# Redesigning a minibinder against a DUF892 family protein

Target, a DUF892 family protein: MNLDREDLEKFFIHHLNKVYAAKTLLVAELPEIMDESHFKDIRTAMIETVESVKKQIERMDEIYAILPAEFSEIDSKGLKGLVEDAFEDIRRNGENLELRDMSILFYLHNIESIEMASFQILEMASVKIHNDRIKELIRENYEDAKADRTLLLLINAKYIATV

Starting binder: MTLREVFRGMEPEEVIRLYGEVGKQPKLRELVEEARKNGRLDEEKAEEAAKEYEGINPKAAALIRALVRKPDYADVILEIIRSR

Predicted starting complex, target first:
Amino acid sequence: MNLDREDLEKFFIHHLNKVYAAKTLLVAELPEIMDESHFKDIRTAMIETVESVKKQIERMDEIYAILPAEFSEIDSKGLKGLVEDAFEDIRRNGENLELRDMSILFYLHNIESIEMASFQILEMASVKIHNDRIKELIRENYEDAKADRTLLLLINAKYIATV
Amino acid sequence: MTLREVFRGMEPEEVIRLYGEVGKQPKLRELVEEARKNGRLDEEKAEEAAKEYEGINPKAAALIRALVRKPDYADVILEIIRSR
């Protein structure tokens, strides 16, 4: 493989844009579907996920400042589209509140899993950018997304096991 | 410390093993049965159990204390411990 540092930096920024677009949409959409009907653990997990993702976005804002680079929506449709489809489906289940909550758990787990996988590769790419702060920020985002996913997995397992 | 903070740096398989080890503790089994009936962990008994693990398994102690602080998650962890 003969990719140079500039190619890897373009690869990094390209995929960071996709992750950023998906995360900013998640933070915007998740509070809009919250109400009083959720099971308590699911509602608490939704609130904590929003707070965790806001911190992840702040770290990505710092990464853009360090590079420097500007966020670009060009070619961000992939992961953002997954988030859009998830919330469209959640809203469609509004009359069966238990099924809606299970759908929320399913899609949040999937979204965090994909973002976790993206951060894992971005951390590896960041080594070639030779910036310890960028590597640290991506590692922190990876660990947060992984912890978010683990909690969502356990809640999913509880509700599926008790059906 | 939150459950998410306890889970940082852990793979899901490690978290499941941590549950299993904590679930073998007689004091925590008793807590599970009382919590199912009462809807919450007994804070005093939970702290005693956490102290038993502090020098042996700090993550187990942190897990027990996180359950006390976040009762909304108590059923998630206690149900898995009880059902194994």

All structures and binding outcomes here are computational estimates, and none has been measured.

## P12->V, Y19->F, K70->H and I80->V

For the design carrying P12->V, Y19->F, K70->H and I80->V, the predicted verdict is a greatly improved binder relative to the start.

In binder helix 2, V12 rests against target T150 and L153, which proline only grazed, while F19 keeps the contact with target L154. Loop residue H70 trades a salt bridge to target E48 for a hydrogen bond and packing against E48 and T44. In helix 6, V80 largely withdraws from target L154, and the unchanged D75 gains a salt bridge to target K158. Better nonpolar packing may contribute, but no single replacement can take the credit. This design becomes the current lead, on which further replacements are made.

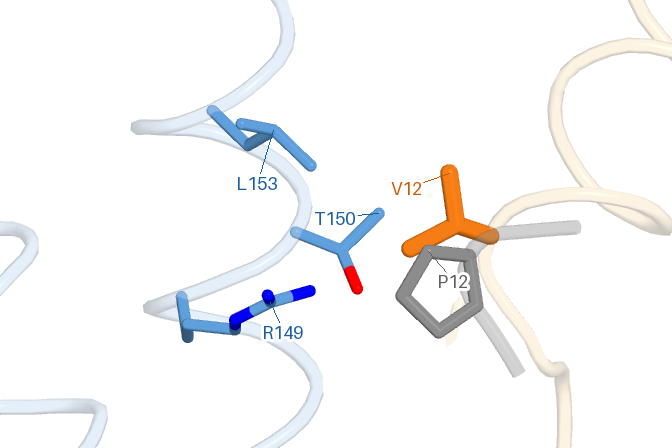
P12->V beside target R149, T150 and L153, with the old side chain gray, the new one orange and target residues blue. Each close-up shows one of several predicted models, with close polar atoms joined by dashes; a bond that most other predictions lack is treated as absent in the text.

## R8->A, E11->Y, V12->Q and D72->H

After R8->A, E11->Y, V12->Q and D72->H, the binder is predicted to hold the target far more loosely than the current lead does.

No reliable bound arrangement emerges. In the lead, loop residue R8 pairs with target E140 and D144, and E11 with target K146. Binder V12 meets target T150 and L153, while D72 hydrogen-bonds to target T44. Removing the loop's charges is a plausible cause, although the four effects cannot be separated.

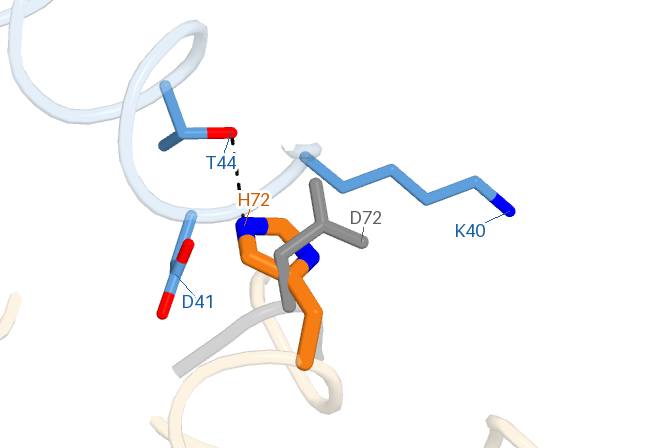
D72->H with target K40, D41 and T44.

## E14->D

With E14->D, the binder is expected to show roughly the same affinity as the current lead. Neither acid at this helix 2 position makes a lasting contact with the target, so shortening the side chain while keeping its charge probably changes little. The lead retains E14.

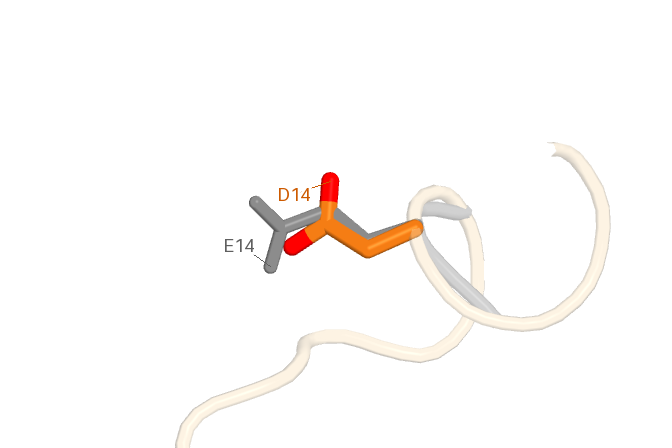
E14->D, with no target residue near enough to draw.

## E30->S

E30->S improves predicted binding over the current lead. The position lies in binder helix 3, where neither glutamate nor serine steadily touches the target, so the contacts do not explain the gain. S30 is carried forward.

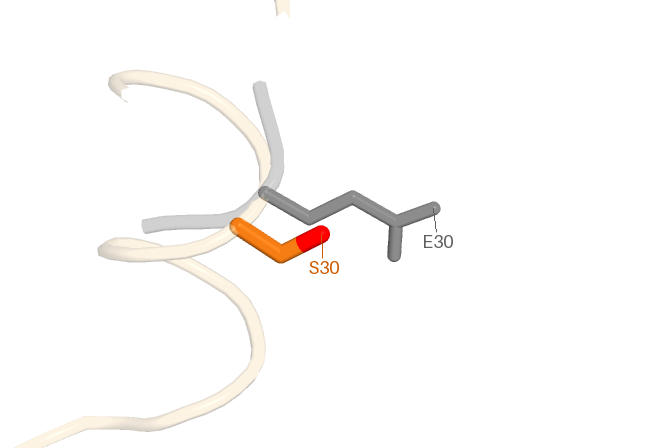
E30->S, with no target residue within drawing range.

## D75->S

For the D75->S design, the computed verdict is a binder about equivalent to the current lead. In helix 6, aspartate lies against target K158 and forms a salt bridge with it. Serine offers a hydrogen bond to the same lysine, which appears to be an adequate substitute. The lead keeps D75.

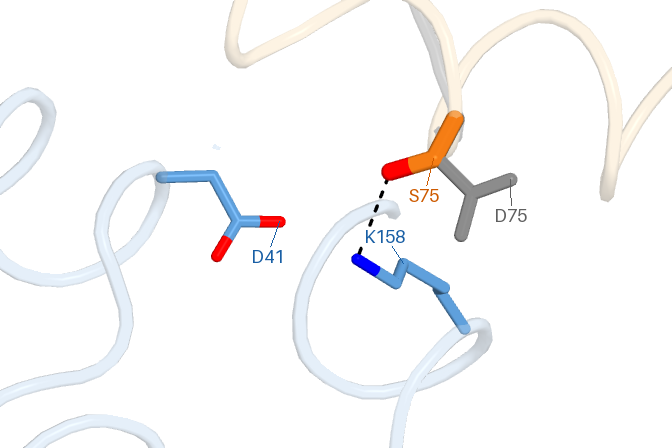
D75->S with target D41 and K158.

## M10->G

After M10->G, the modelled binder grips the target more loosely than the current lead does. This loop methionine only brushes target K146, whereas glycine makes a backbone hydrogen bond to it, so the contacts do not account for the loss. Glycine may make the loop too flexible, or methionine may help support its shape. M10 stays.

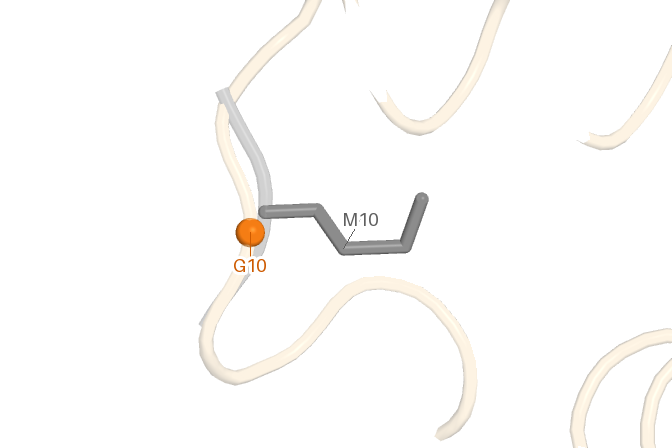
M10->G, with no target residue close enough to show.

## F7->K

F7->K is expected to bring a large loss in affinity relative to the current lead. From binder helix 1, the phenylalanine ring covers target A147, T150, L151 and L154. Lysine still reaches T150 and L151 and hydrogen-bonds to the A147 backbone, but gives up L154. Binder V15 also loses target T150. A charged, flexible chain seems poorly suited to this largely nonpolar patch, and it is not adopted.

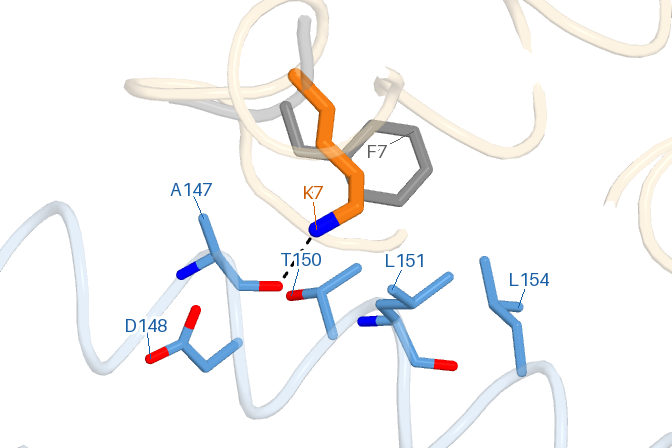
F7->K with target A147, D148, T150, L151 and L154.

## V76->A

V76->A greatly weakens predicted binding compared with the current lead. In binder helix 6, valine nestles against target L154 and I155, while alanine leaves both and touches target K158 instead. The branched side chain probably supplies hydrophobic packing that a lone methyl group cannot. V76 is retained.

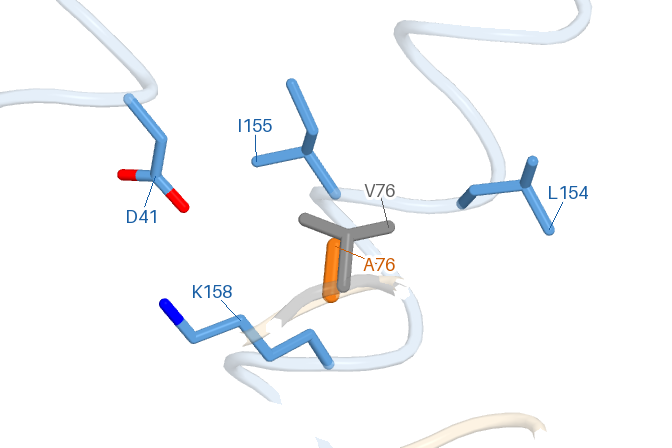
V76->A with target D41, L154, I155 and K158.

## D72->V

For D72->V, the predicted verdict is an improved binder over the current lead.

Aspartate in binder helix 6 lies against target K40 and D41 and hydrogen-bonds to target T44. Valine gives up that bond and the K40 contact, settling against D41 and T44. Removing a negative charge beside target D41 likely relieves repulsion, which can be worth more than a hydrogen bond. V72 joins the lead.

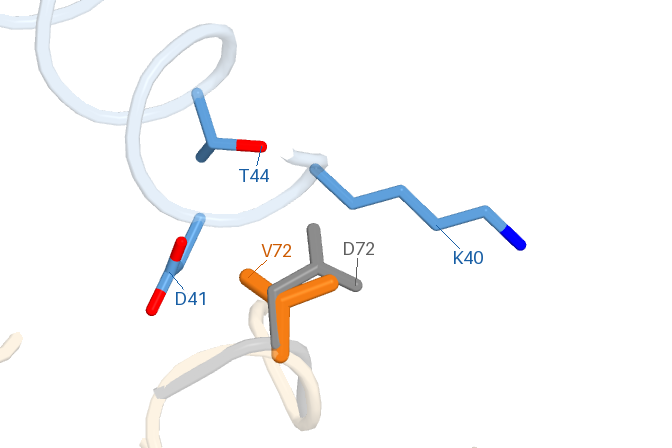
D72->V with target K40, D41 and T44.

## F7->E, V15->Y, D75->P and E79->S

After F7->E, V15->Y, D75->P and E79->S, the binder's predicted hold is far looser than that of the current lead.

The design cannot be placed confidently on the target. It puts an acid where binder F7 covered the nonpolar patch, and a bulky ring where V15 in helix 2 met target T150. In helix 6, it replaces D75 and E79, both neighbors of target K158. Charge burial and helix distortion by proline are possible causes, though neither is isolated.

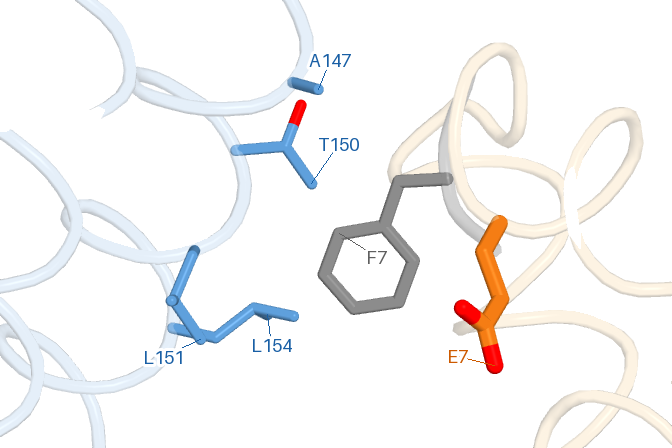
F7->E laid onto the earlier design's pose, with target A147, T150, L151 and L154.

## F7->L, I16->L, F19->M and E79->L

With F7->L, I16->L, F19->M and E79->L, expected affinity is about level with the current lead.

Binder L7 keeps target T150 and L151 but loses A147 and L154. In helix 2, L16 grazes target L154 and M19 rests on it, as their predecessors did. Binder L79 keeps target K158 but not A161. Position 7 may tolerate another hydrophobic residue, although new contacts, including binder T2 with target E48 and binder Y73 with target I155, could mask a cost. The lead is unchanged.

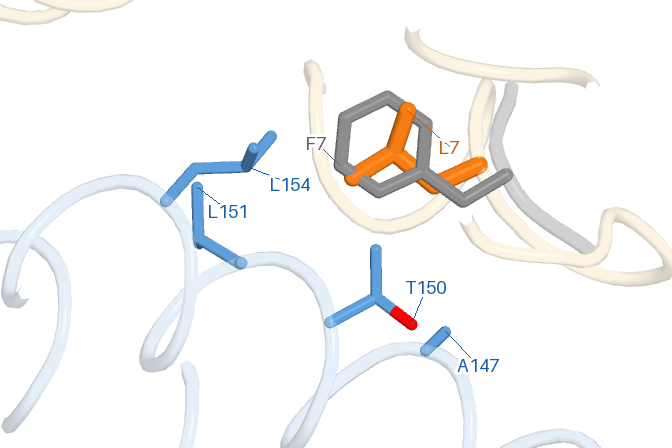
F7->L with target A147, T150, L151 and L154.

## R8->H

R8->H sharply weakens computed binding relative to the current lead. The loop arginine forms salt bridges with target E140 and D144, whereas histidine merely leans on target E143. Being shorter and mostly uncharged at neutral pH, histidine is probably unable to satisfy this acidic patch. R8 stays.

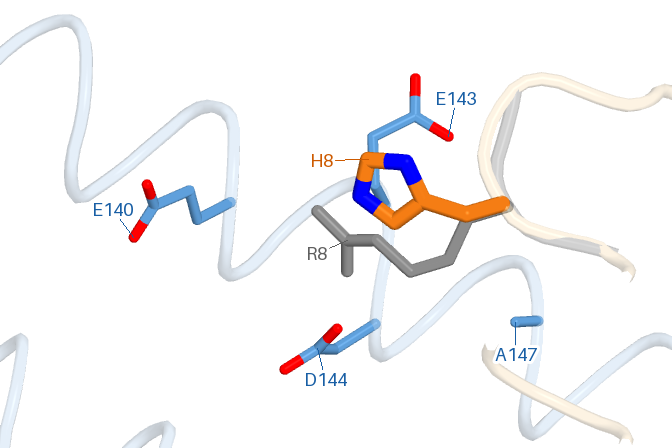
R8->H with target E140, E143, D144 and A147.

## F7->Y, Y73->R, D75->S and V76->Y

For F7->Y, Y73->R, D75->S and V76->Y together, the predicted verdict is a severely impaired binder beside the current lead.

No dependable complex is found. In the lead, Y73 of helix 6 lies against target D41, T44, E48 and L151, hydrogen-bonding to E48 and the A45 backbone. Arginine may not reproduce this fit, while tyrosine adds a hydroxyl at binder position 7 and bulk at 76, both facing nonpolar surface. D75->S was neutral alone in an earlier lead, so suspicion falls on the other three.

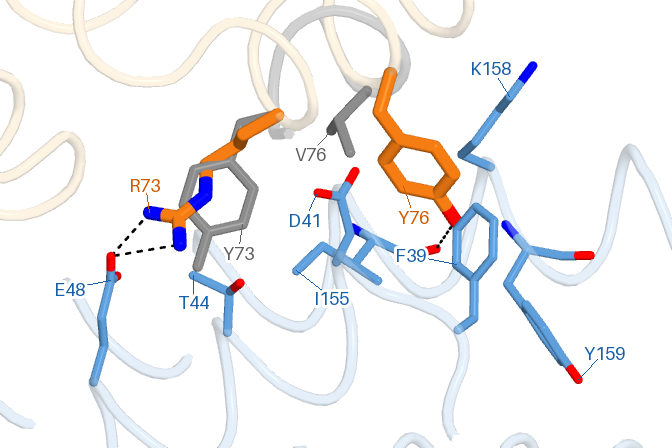
Y73->R and V76->Y with target F39, D41, T44, E48, I155, K158 and Y159.

## R4->W, V12->T, V72->W and R82->L

After R4->W, V12->T, V72->W and R82->L, the binder is modelled as holding on much more loosely than the current lead.

In helix 1, R4 forms salt bridges with target E48 and D148. Tryptophan loses both, spreading toward target S52, K55, D144 and A147. Binder W72 reaches target L151, L154 and I155, while neighboring Y73 loses target D41, T44 and A45. Binder T12 hydrogen-bonds to target T150 but leaves L153, and L82 in helix 6 loses a marginal contact with target A161. Lost charge pairing and a displaced Y73 may outweigh the new packing, though the replacements are not tested separately.

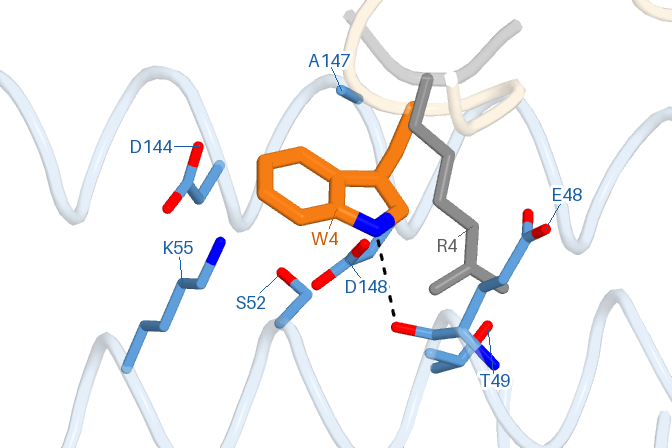
R4->W with target E48, T49, S52, K55, D144, A147 and D148.

## T2->Y, V15->Y, I16->M and F19->V

With T2->Y, V15->Y, I16->M and F19->V, the binder is expected to show a steep loss in affinity against the current lead.

Loop residue Y2 gains packing with target E48 and a hydrogen bond to target E51. In helix 2, Y15 shifts from target T150 to L154, while M16 and V19 lose touch with L154. Disturbed packing along this helix may be responsible, and the design is set aside.

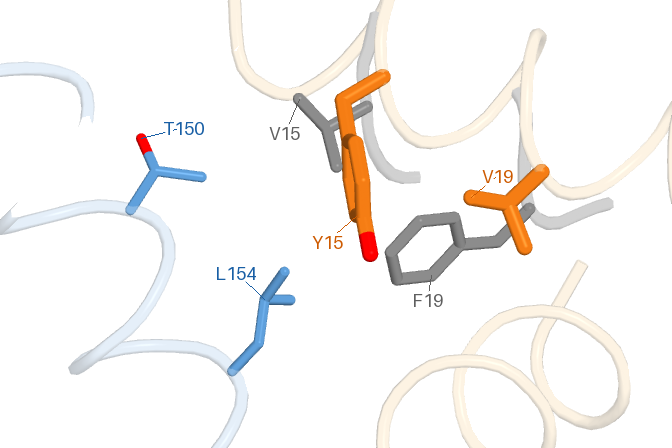
V15->Y and F19->V with target T150 and L154.

## M10->D

M10->D greatly weakens predicted binding compared with the current lead. An acid might seem a good partner for target K146, which methionine skims, yet no trustworthy bound structure results. Together with M10->G, this suggests that methionine supports the binder's loop in a way its target contacts do not reveal.

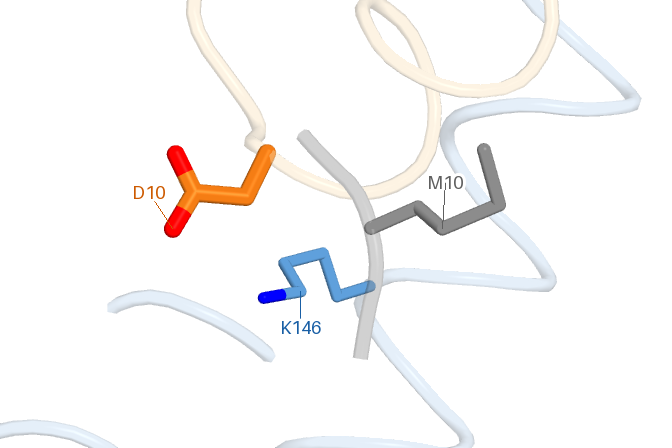
M10->D laid onto the earlier design's pose, with target K146.

## F7->P

For F7->P, the computed verdict is a binder far weaker than the current lead. Its placement on the target is uncertain. Proline removes the ring that covered target A147, T150, L151 and L154, and because it lacks a backbone amide hydrogen, it may also disrupt binder helix 1.

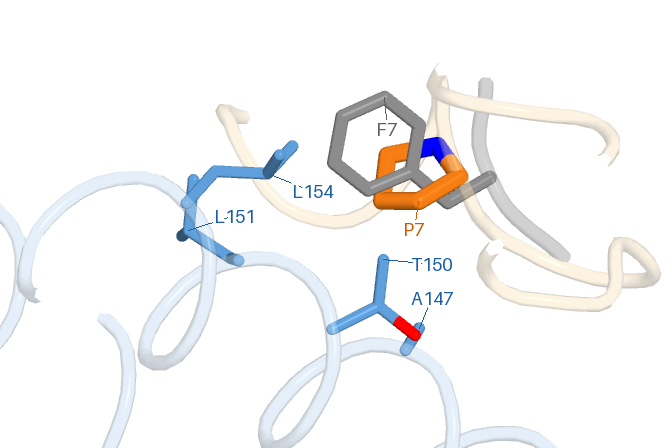
F7->P with target A147, T150, L151 and L154.

## What this target wants from a binder

The best design combines P12->V, Y19->F, E30->S, K70->H, D72->V and I80->V. It is predicted to bind far better than the start, with a confidently modelled interface.

Final binder: MTLREVFRGMEVEEVIRLFGEVGKQPKLRSLVEEARKNGRLDEEKAEEAAKEYEGINPKAAALIRALVRHPVYADVILEVIRSR

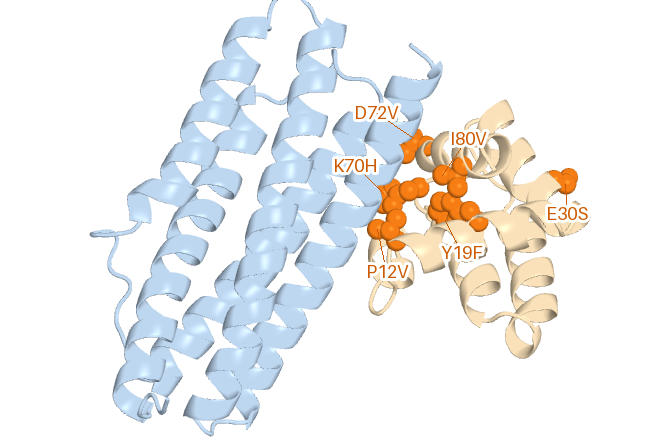
The final complex, with the target pale blue, the binder pale orange and side chains that differ from the start as orange spheres.

The predictions favor hydrophobic coverage of the target helix around T150, L151, L154 and I155. Binder F7 and V76 have the clearest support, with V12, V15 and F19 extending the patch. Leucine may serve at position 7, though it is tested only alongside other replacements.

Around this patch, they favor complementary charges: binder R8 against target E140 and D144 and, on less direct evidence, binder R4 against target E48 and D148 and binder E11 against target K146. Binder H70 and Y73 combine packing with hydrogen bonds to target E48. Valine is preferred to aspartate at binder position 72, while position 75 accepts aspartate or serine.

The predictions disfavor charge or proline at binder position 7, histidine at 8, alanine at 76, and glycine or aspartate in place of M10, even though that methionine scarcely meets the target.